# Designing a Minibinder for a Strand Edge and Its Neighbouring Helices

An exposed β-strand poses a chemical problem: its backbone amides and carbonyls can bond to water, so a partner must replace those bonds with well-aligned ones while also fitting the surrounding side chains. Here the strand lies beside a helical surface of mixed nonpolar and charged residues, in a Bet v I/Major latex protein domain-containing protein from Bacillota.

Target sequence: MINSNNTTLLNVKLNSTEKKITNIEHVNCIMSVSYRIKDDKVMLWFQTSCKEGNNVIFEMECEYKCSIEEYDDEKEKIMNLVSNVSPKVEELVALFTSQMLVDA

Starting minibinder, 76 residues: SRKRKRRARGKAVELEGAESPEELAALLAAAEDELEYEVDEDEEDEAPIVFHIVQNPGDPGKKRASATAVEEIEDD

The predicted pose of the binder on its target:
């Protein structure tokens, strides 16, 4: 709802290492978010690295274009945008990790 | 050209407990608040901070968050 007209996915890049996940409970994904504000838009760049222990399973980059809504504070706008867009990136991570599990 | 001040260095301590977008936003704000840095108004269109969100896809209920300052150094 909060992003129906305000957020557009522009790019996704995925690099798999061809490794399979043996224990999903040991997988940690670090999502690094950078942003730029230009005019009335925010560009968000998510760079995700998912590892099982020290083994990189995949890396993913996502770019989103967001329109700025009226907020009291520009920094608060950015943090709200990041927190509302990150679930979308999390859905991609869940999709990809589900397809990288070891069968049996 | 007008030059940037040195920004805060280092990485905020990882904070945990976010289960919702509102809680995640609060964690990000707290992580950013731990960094001491100066923002040059001429550079407001480029982020001085990179946020890090850590999750386990097998247990997505709680997230950890931290932040690092983007450092730019000008040598003479």
């Amino acid at each position: 709802m909060i992003n129906s007209n305000n957020t557009t996915l522009l790019n996704v890049k995925l690099n798999s290492t061809e490794k399979k996940i043996t224990n999903i409970e040991h997988v940690n994904c670090i999502m690094s978010v950078s942003y730029r504000i230009k005019d009335d838009k925010v560009m968000l760049w998510f760079q995700t690295s998912c590892k099982e222990g020290n083994n990189v399973i995949f890396e993913m980059e996502c770019e989103y274009k967001c329109s700025i809504e009226e907020y009291d504070d520009e920094k608060e706008k950015i943090m709200n945008l990041v927190s509302n867009v990150s679930p979308k990136v999390e859905e991609l991570v869940a999709l990809f990790t589900s397809q990288m599990l070891v069968d049996a | 050209s007008r030059k940037r001040k040195r920004r805060a260095r280092g990485k905020a301590v990882e904070l945990e407990g976010a289960e919702s977008p509102e809680e995640l936003a609060a964690l990000l704000a707290a992580a950013e608040d731990e960094l001491e840095y100066e923002v040059d108004e001429d550079e407001e269109d480029e982020a001085p901070i990179v946020f890090h969100i850590v999750q386990n896809p097998g247990d997505p209920g709680k997230k950890r968050a931290s932040a690092t300052a983007v450092e730019e150094i000008e040598d003479d």

Initially, Phe51, Ile53 and Gln55 in the binder's third strand pair with the backbone of target Val33, Met31 and Cys29, while its first helix rests against target Met79, Val82 and Ser83. All structures and binding effects described here come from a prediction model, not from experiments. Each step applies one or more swaps to the parent sequence, meaning the best design so far.

## Step 1: E43A

With E43A, predicted binding improves relative to the starting design. Neither glutamate nor alanine at this loop position keeps contact with the target, so the contacts do not explain the gain. Ala43 enters the parent sequence.

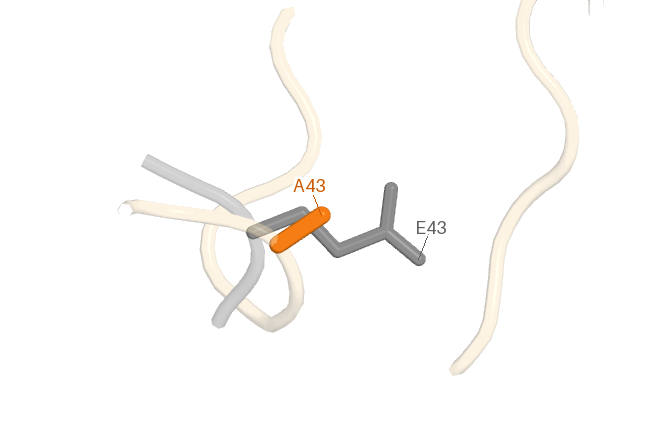
The E43A site, with the old side chain in gray and the new in orange; target residues, blue in other close-ups, are too distant to appear. Here and below, any dashes link polar atoms that lie close in one sampled model; the text counts only contacts that most of the models share.

## Step 2: A47P and I49K

For the A47P and I49K variant, we expect much weaker binding than the parent's. Binder Ala47 rests on target Tyr35 and Ile49 grazes Val33 and Tyr35, but the variant cannot be placed reliably. Proline may distort the approach to the strand, or lysine's charge may suit these nonpolar neighbours poorly. Neither swap is kept.

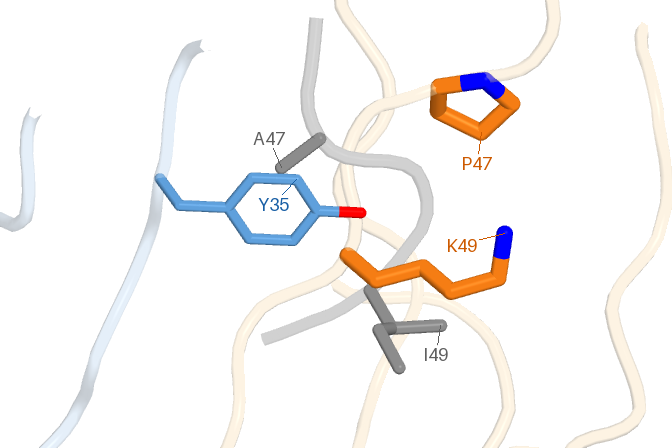
A47P and I49K beside target Tyr35.

## Step 3: Y37I and K63A

When Y37I and K63A enter the binder, predicted affinity falls sharply. Loop residue Tyr37 only brushes target Lys75, whereas Lys63, in the fourth strand, forms a salt bridge with target Glu90. No convincing complex emerges, plausibly because alanine offers that carboxylate no partner, although Y37I may contribute. The parent stands.

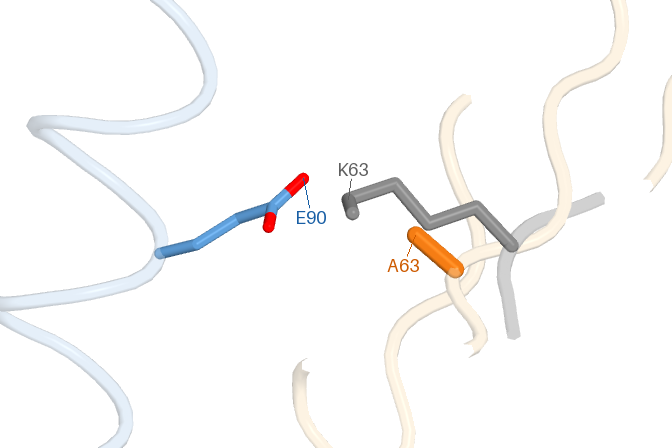
K63A beside target Glu90.

## Step 4: D45G, I49V, Q55T and P57L

In the case of D45G, I49V, Q55T and P57L, modelled binding improves. Binder positions 45 and 49 remain peripheral. Thr55 preserves the backbone bond to target Cys29 but gives up glutamine's packing against Glu90. In the following loop, Leu57 trades contact with target Cys29 for Val93 and adds a backbone bond to Val27, possibly because leucine has the amide hydrogen that proline lacks.

Nearby, binder Asn56 shifts a hydrogen bond from target Val27 to Asn28, and Lys63 retains only its salt bridge. No single swap can take the credit, and all four are carried forward.

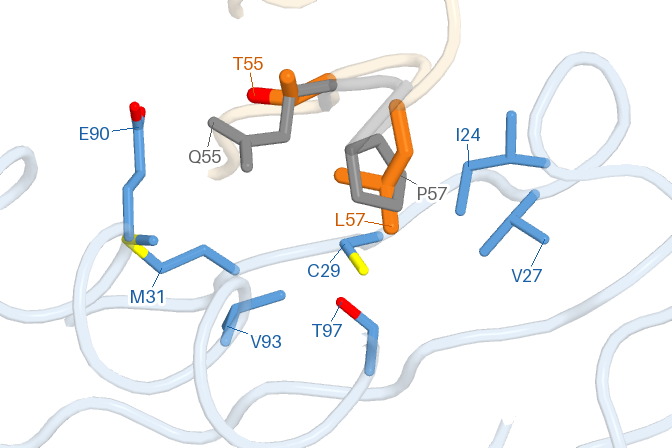
Q55T and P57L among target residues including Val27, Cys29, Glu90 and Val93.

## Step 5: V49I and N56G

Checked computationally, V49I with N56G looks like a severe downgrade. The first swap restores the original, lightly touching isoleucine. The second removes the side chain that hydrogen-bonds to target Asn28 and the Glu25 backbone, making it the likelier reason that no dependable binding arrangement appears. Both are discarded.

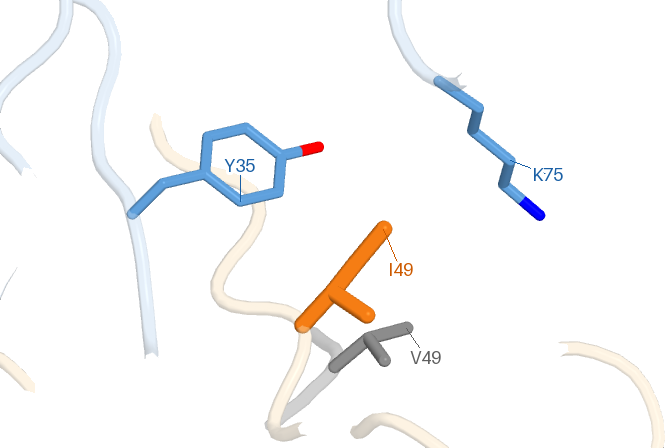
V49I with target Tyr35 and Lys75.

## Step 6: L24D, A29G, F51M and N56H

The binder receives L24D, A29G, F51M and N56H, and the predicted outcome is a steep decline. In the parent, Leu24 meets target Ser83, Ala29 meets Met79, Phe51 lies against Tyr35 and Met79, and Asn56 supplies hydrogen bonds. The variant's placement is uncertain. Added charge, a looser helix, a missing aromatic ring or altered loop bonding could each be responsible, and the parent is retained.

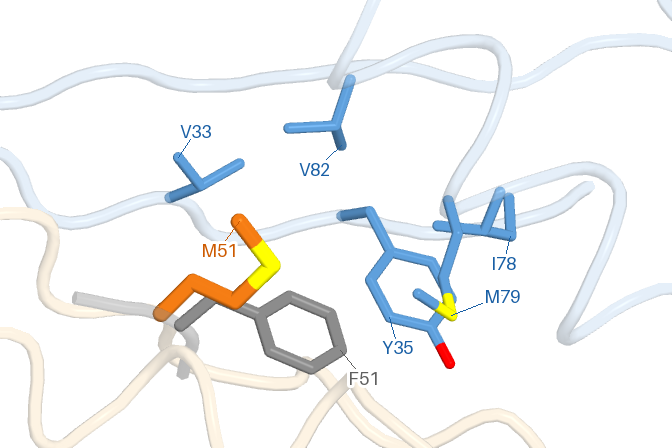
F51M amid target Val33, Tyr35, Ile78, Met79 and Val82.

## Step 7: D59N

With D59N, predicted binding deteriorates greatly relative to the parent sequence. Binder Asp59 has no lasting target contact, yet its neutral counterpart leaves the complex poorly defined. The contacts offer no explanation, though the carboxylate might help shape its own loop. Asp59 stays.

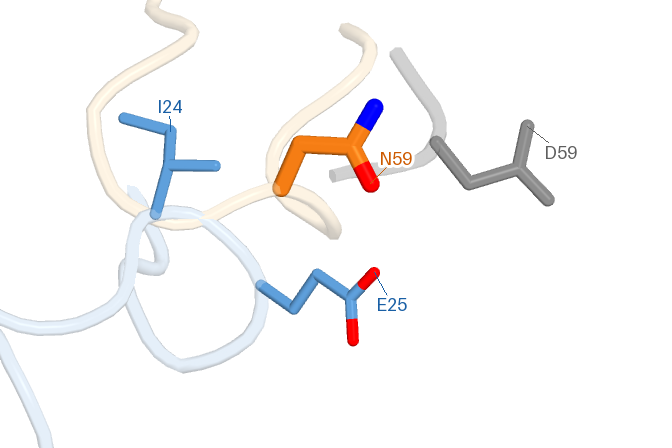
D59N overlaid on the parent's pose, near target Ile24 and Glu25.

## Step 8: V54W and K63Y

For the V54W and K63Y variant, we expect stronger binding than the parent's. Trp54 covers target Ile30, as valine does. Tyr63 replaces the salt bridge to target Glu90 with a hydrogen bond and packing, which suggests that a ring tipped with a hydroxyl suits both the glutamate's carbon stem and its charged end. The swaps' effects are not separated, and both join the parent sequence.

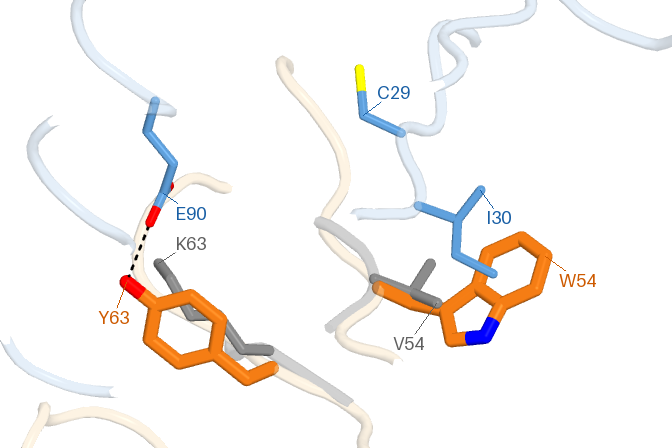
V54W and K63Y with target Cys29, Ile30 and Glu90.

## Step 9: P21D and Y63F

When P21D and Y63F enter the binder, computed affinity drops steeply. Pro21, in the first helix, touches target Ser83 and bonds to it through the backbone. Aspartate brings charge to that spot, while Phe63 lacks the hydroxyl that bonds to target Glu90. Either change could explain why no reliable complex is found, and neither is kept.

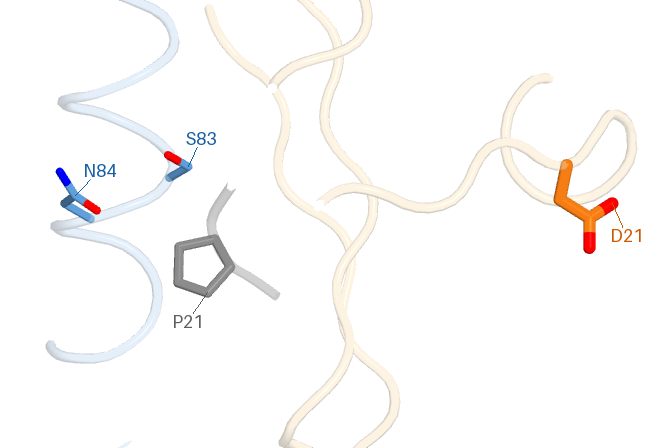
P21D overlaid on the parent's pose, beside target Ser83 and Asn84.

## Step 10: I53V, N56T, L57F and G58A

In the case of I53V, N56T, L57F and G58A, modelled binding suffers badly. Binder Ile53 lies on target Met31, and Leu57 nestles among Ile24, Val27, Cys29, Val93 and Thr97. The swaps shorten residues 53 and 56, enlarge 57 and restrict the backbone at 58. They may spoil the local fit, but the variant gives no trustworthy structure to inspect. The parent is unchanged.

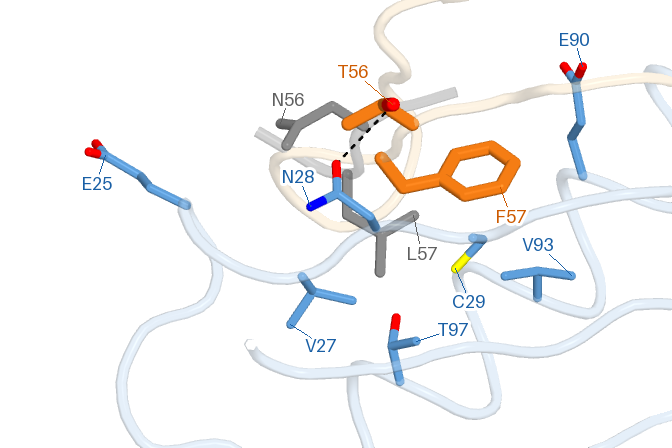
N56T and L57F with target residues including Glu25, Val27, Asn28 and Val93.

## Step 11: W54V and L57P

Checked computationally, W54V with L57P looks like an upgrade. Both swaps restore starting residues. Val54 still contacts target Ile30, and Pro57 keeps its nonpolar neighbours while losing target Thr97 and the backbone bond to Val27. Binder Asn56 releases target Asn28, and binder Glu46 gains contact with target Trp45.

Proline's rigidity may outweigh the lost interactions, although the contacts alone do not settle this. Both reversions are carried forward.

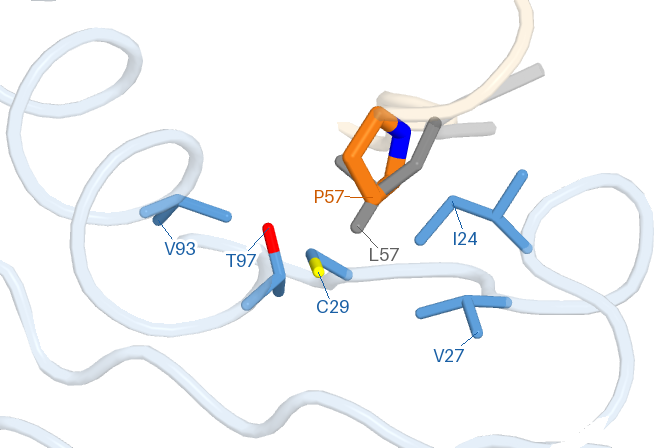
L57P among target Ile24, Val27, Cys29, Val93 and Thr97.

## Step 12: N56G

The binder receives N56G alone, and the predicted outcome is a large decline. Asn56 hydrogen-bonds to the backbone of target Glu25 and Val27, whereas glycine merely skims the surface. Packing against target Trp45 and Val93 also disappears, and binder Glu44 approaches the like-charged target Asp39. This isolated swap suggests that the asparagine amide anchors the loop, and Asn56 stays.

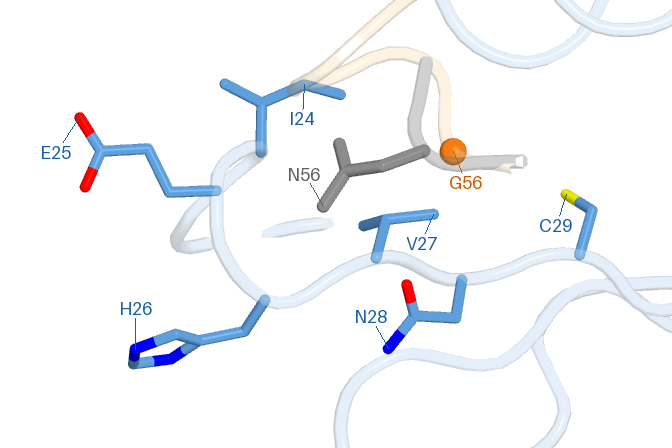
N56G beside target Ile24 through Cys29.

## Step 13: L28I, E44I, A47V and N56M

With L28I, E44I, A47V and N56M, predicted binding deteriorates severely. In the parent, Leu28 contacts target Met79 and Val82, Glu44 grazes Arg36, and Ala47 pairs with Tyr35. The variant has no well-defined placement. Methionine's inability to reproduce asparagine's hydrogen bonds is a likely factor, though the three β-branched replacements may also matter. All are dropped.

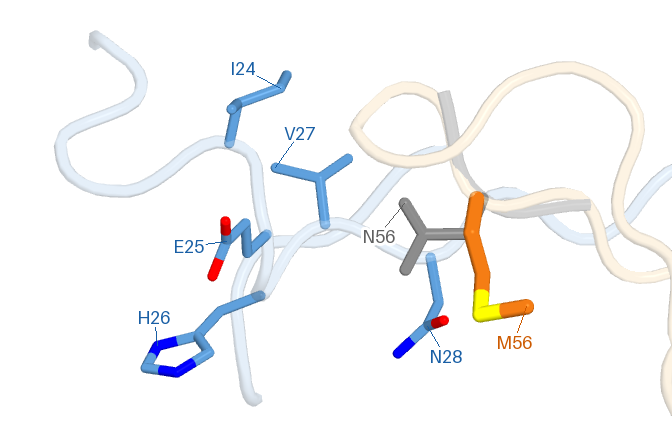
N56M beside target Ile24 through Asn28.

## Step 14: A25G, L28M, N56R and R64S

For the A25G, L28M, N56R and R64S variant, we expect weaker binding than the parent's. Met28 preserves leucine's contacts, Gly25 stays marginal, and Ser64 loses a faint touch on target Asn28. Arg56 keeps the bond to target Glu25 and engages Asn28 in place of Val27, which may soften the loss of asparagine.

Binder Val49 and Phe51 lose their packing against target Tyr35, while new hydrogen bonds reach target Ile37 and Glu90. The parent is retained.

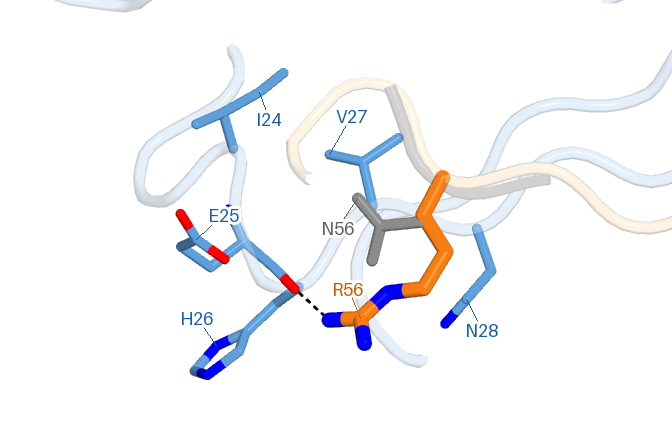
N56R beside target Ile24 through Asn28.

## Step 15: E22D, L24I, I53L and R64F

When E22D, L24I, I53L and R64F enter the binder, predicted affinity falls a long way. Binder Glu22 and Arg64 have little or no target contact, while Leu24 meets target Ser83 and Ile53 meets Met31. Moving a side-chain branch may upset such packing, but without a credible complex the cause remains open. None is adopted.

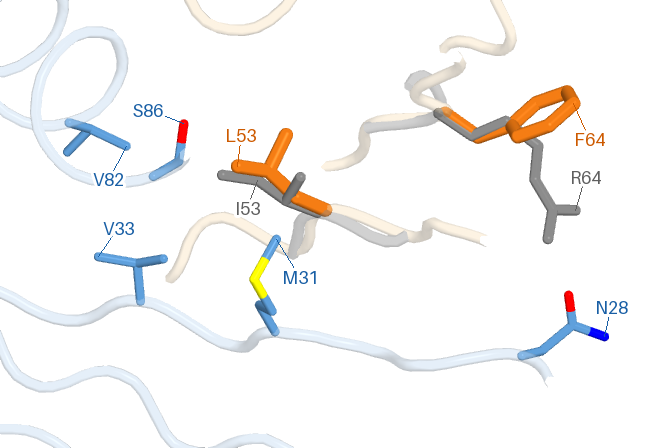
I53L and R64F with target Asn28, Met31, Val33, Val82 and Ser86.

## Step 16: R2D, E22H, E44S and N56I

In the case of R2D, E22H, E44S and N56I, modelled binding suffers heavily. The first three positions scarcely engage the target, so the probable cause is nonpolar Ile56, which forfeits the bonds to target Glu25 and Val27. Some packing against target Ser83, Met79 and Trp45 also goes, despite a new backbone bond to Ile37. The parent stands.

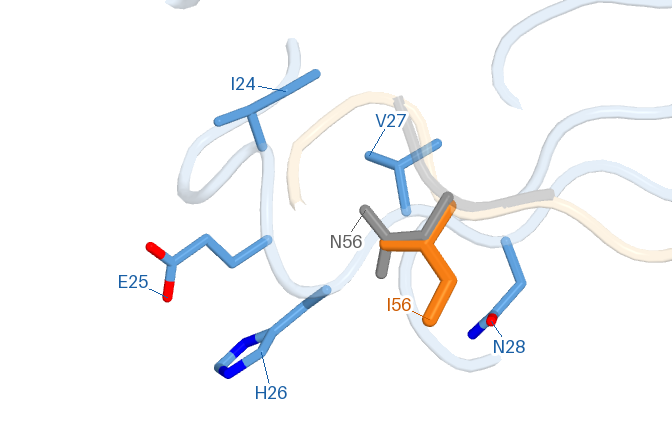
N56I beside target Ile24 through Asn28.

## Step 17: G45A and Y63F

Checked computationally, G45A with Y63F looks like a downgrade. Ala45, like glycine, only brushes target Arg36. Phe63 lies against target Pro87 and Glu90 but lacks tyrosine's hydrogen bond. Binder Thr55 and Gly61 bond to Glu90 instead, while the first helix loses some packing against target Met79 and Ser83. As in step 9, the hydroxyl may matter, but a second swap clouds the inference. Neither is kept.

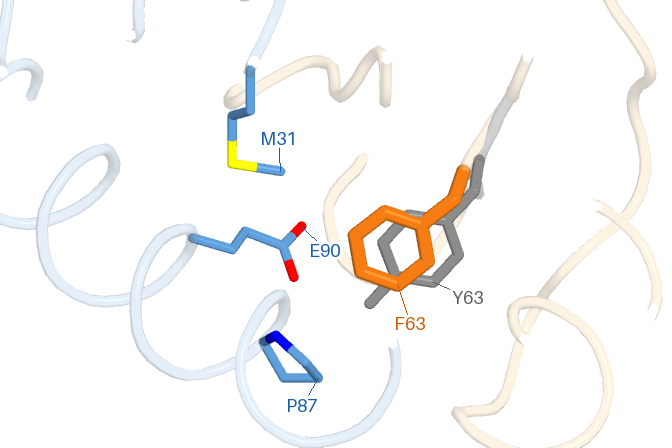
Y63F with target Met31, Pro87 and Glu90.

## The resulting design and its lessons

The best design comes from step 11: SRKRKRRARGKAVELEGAESPEELAALLAAAEDELEYEVDEDAEGEAPVVFHIVTNPGDPGKYRASATAVEEIEDD

It differs from the start by E43A, D45G, I49V, Q55T and K63Y. Its predicted binding is far better, and its interface is modelled with confidence.

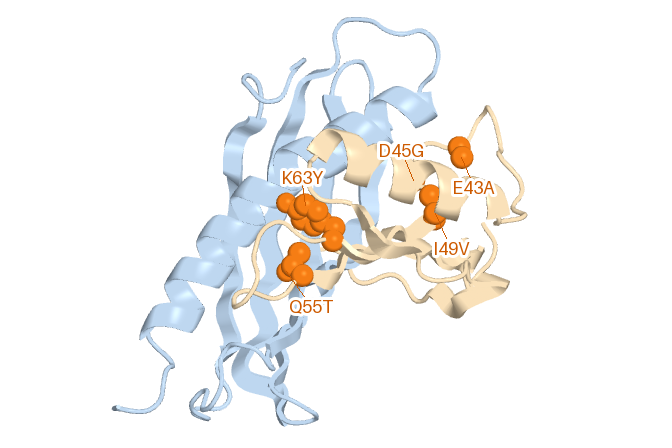
The final complex, with the target in pale blue, the binder in pale orange and side chains that differ from the start as orange spheres.

The predictions favor a binder that extends the target's sheet, with Ala47, Phe51, Ile53 and Thr55 pairing with target Tyr35, Val33, Met31 and Cys29. Nonpolar side chains support this pairing: aromatic Phe51 against target Tyr35 and Met79, Ile53 against Met31, and compact Val54 and Pro57 against Ile30 and the patch around Val27. From the binder's helix, Pro21, Leu24, Leu28 and Ala29 cover target Met79, Val82 and Ser83, while acidic Glu32 pairs with Lys75.

The clearest polar preference is for asparagine at binder position 56, bonding to the target's backbone. Tyrosine at 63, facing target Glu90, is favored on less direct evidence. The predictions argue against replacing Asn56 or neutralizing Asp59, even though the latter has no steady target contact. More tentatively, since these swaps come in groups, they discourage charge at binder positions 21, 24 and 49, proline or valine at 47, and reshaping Phe51 or Ile53.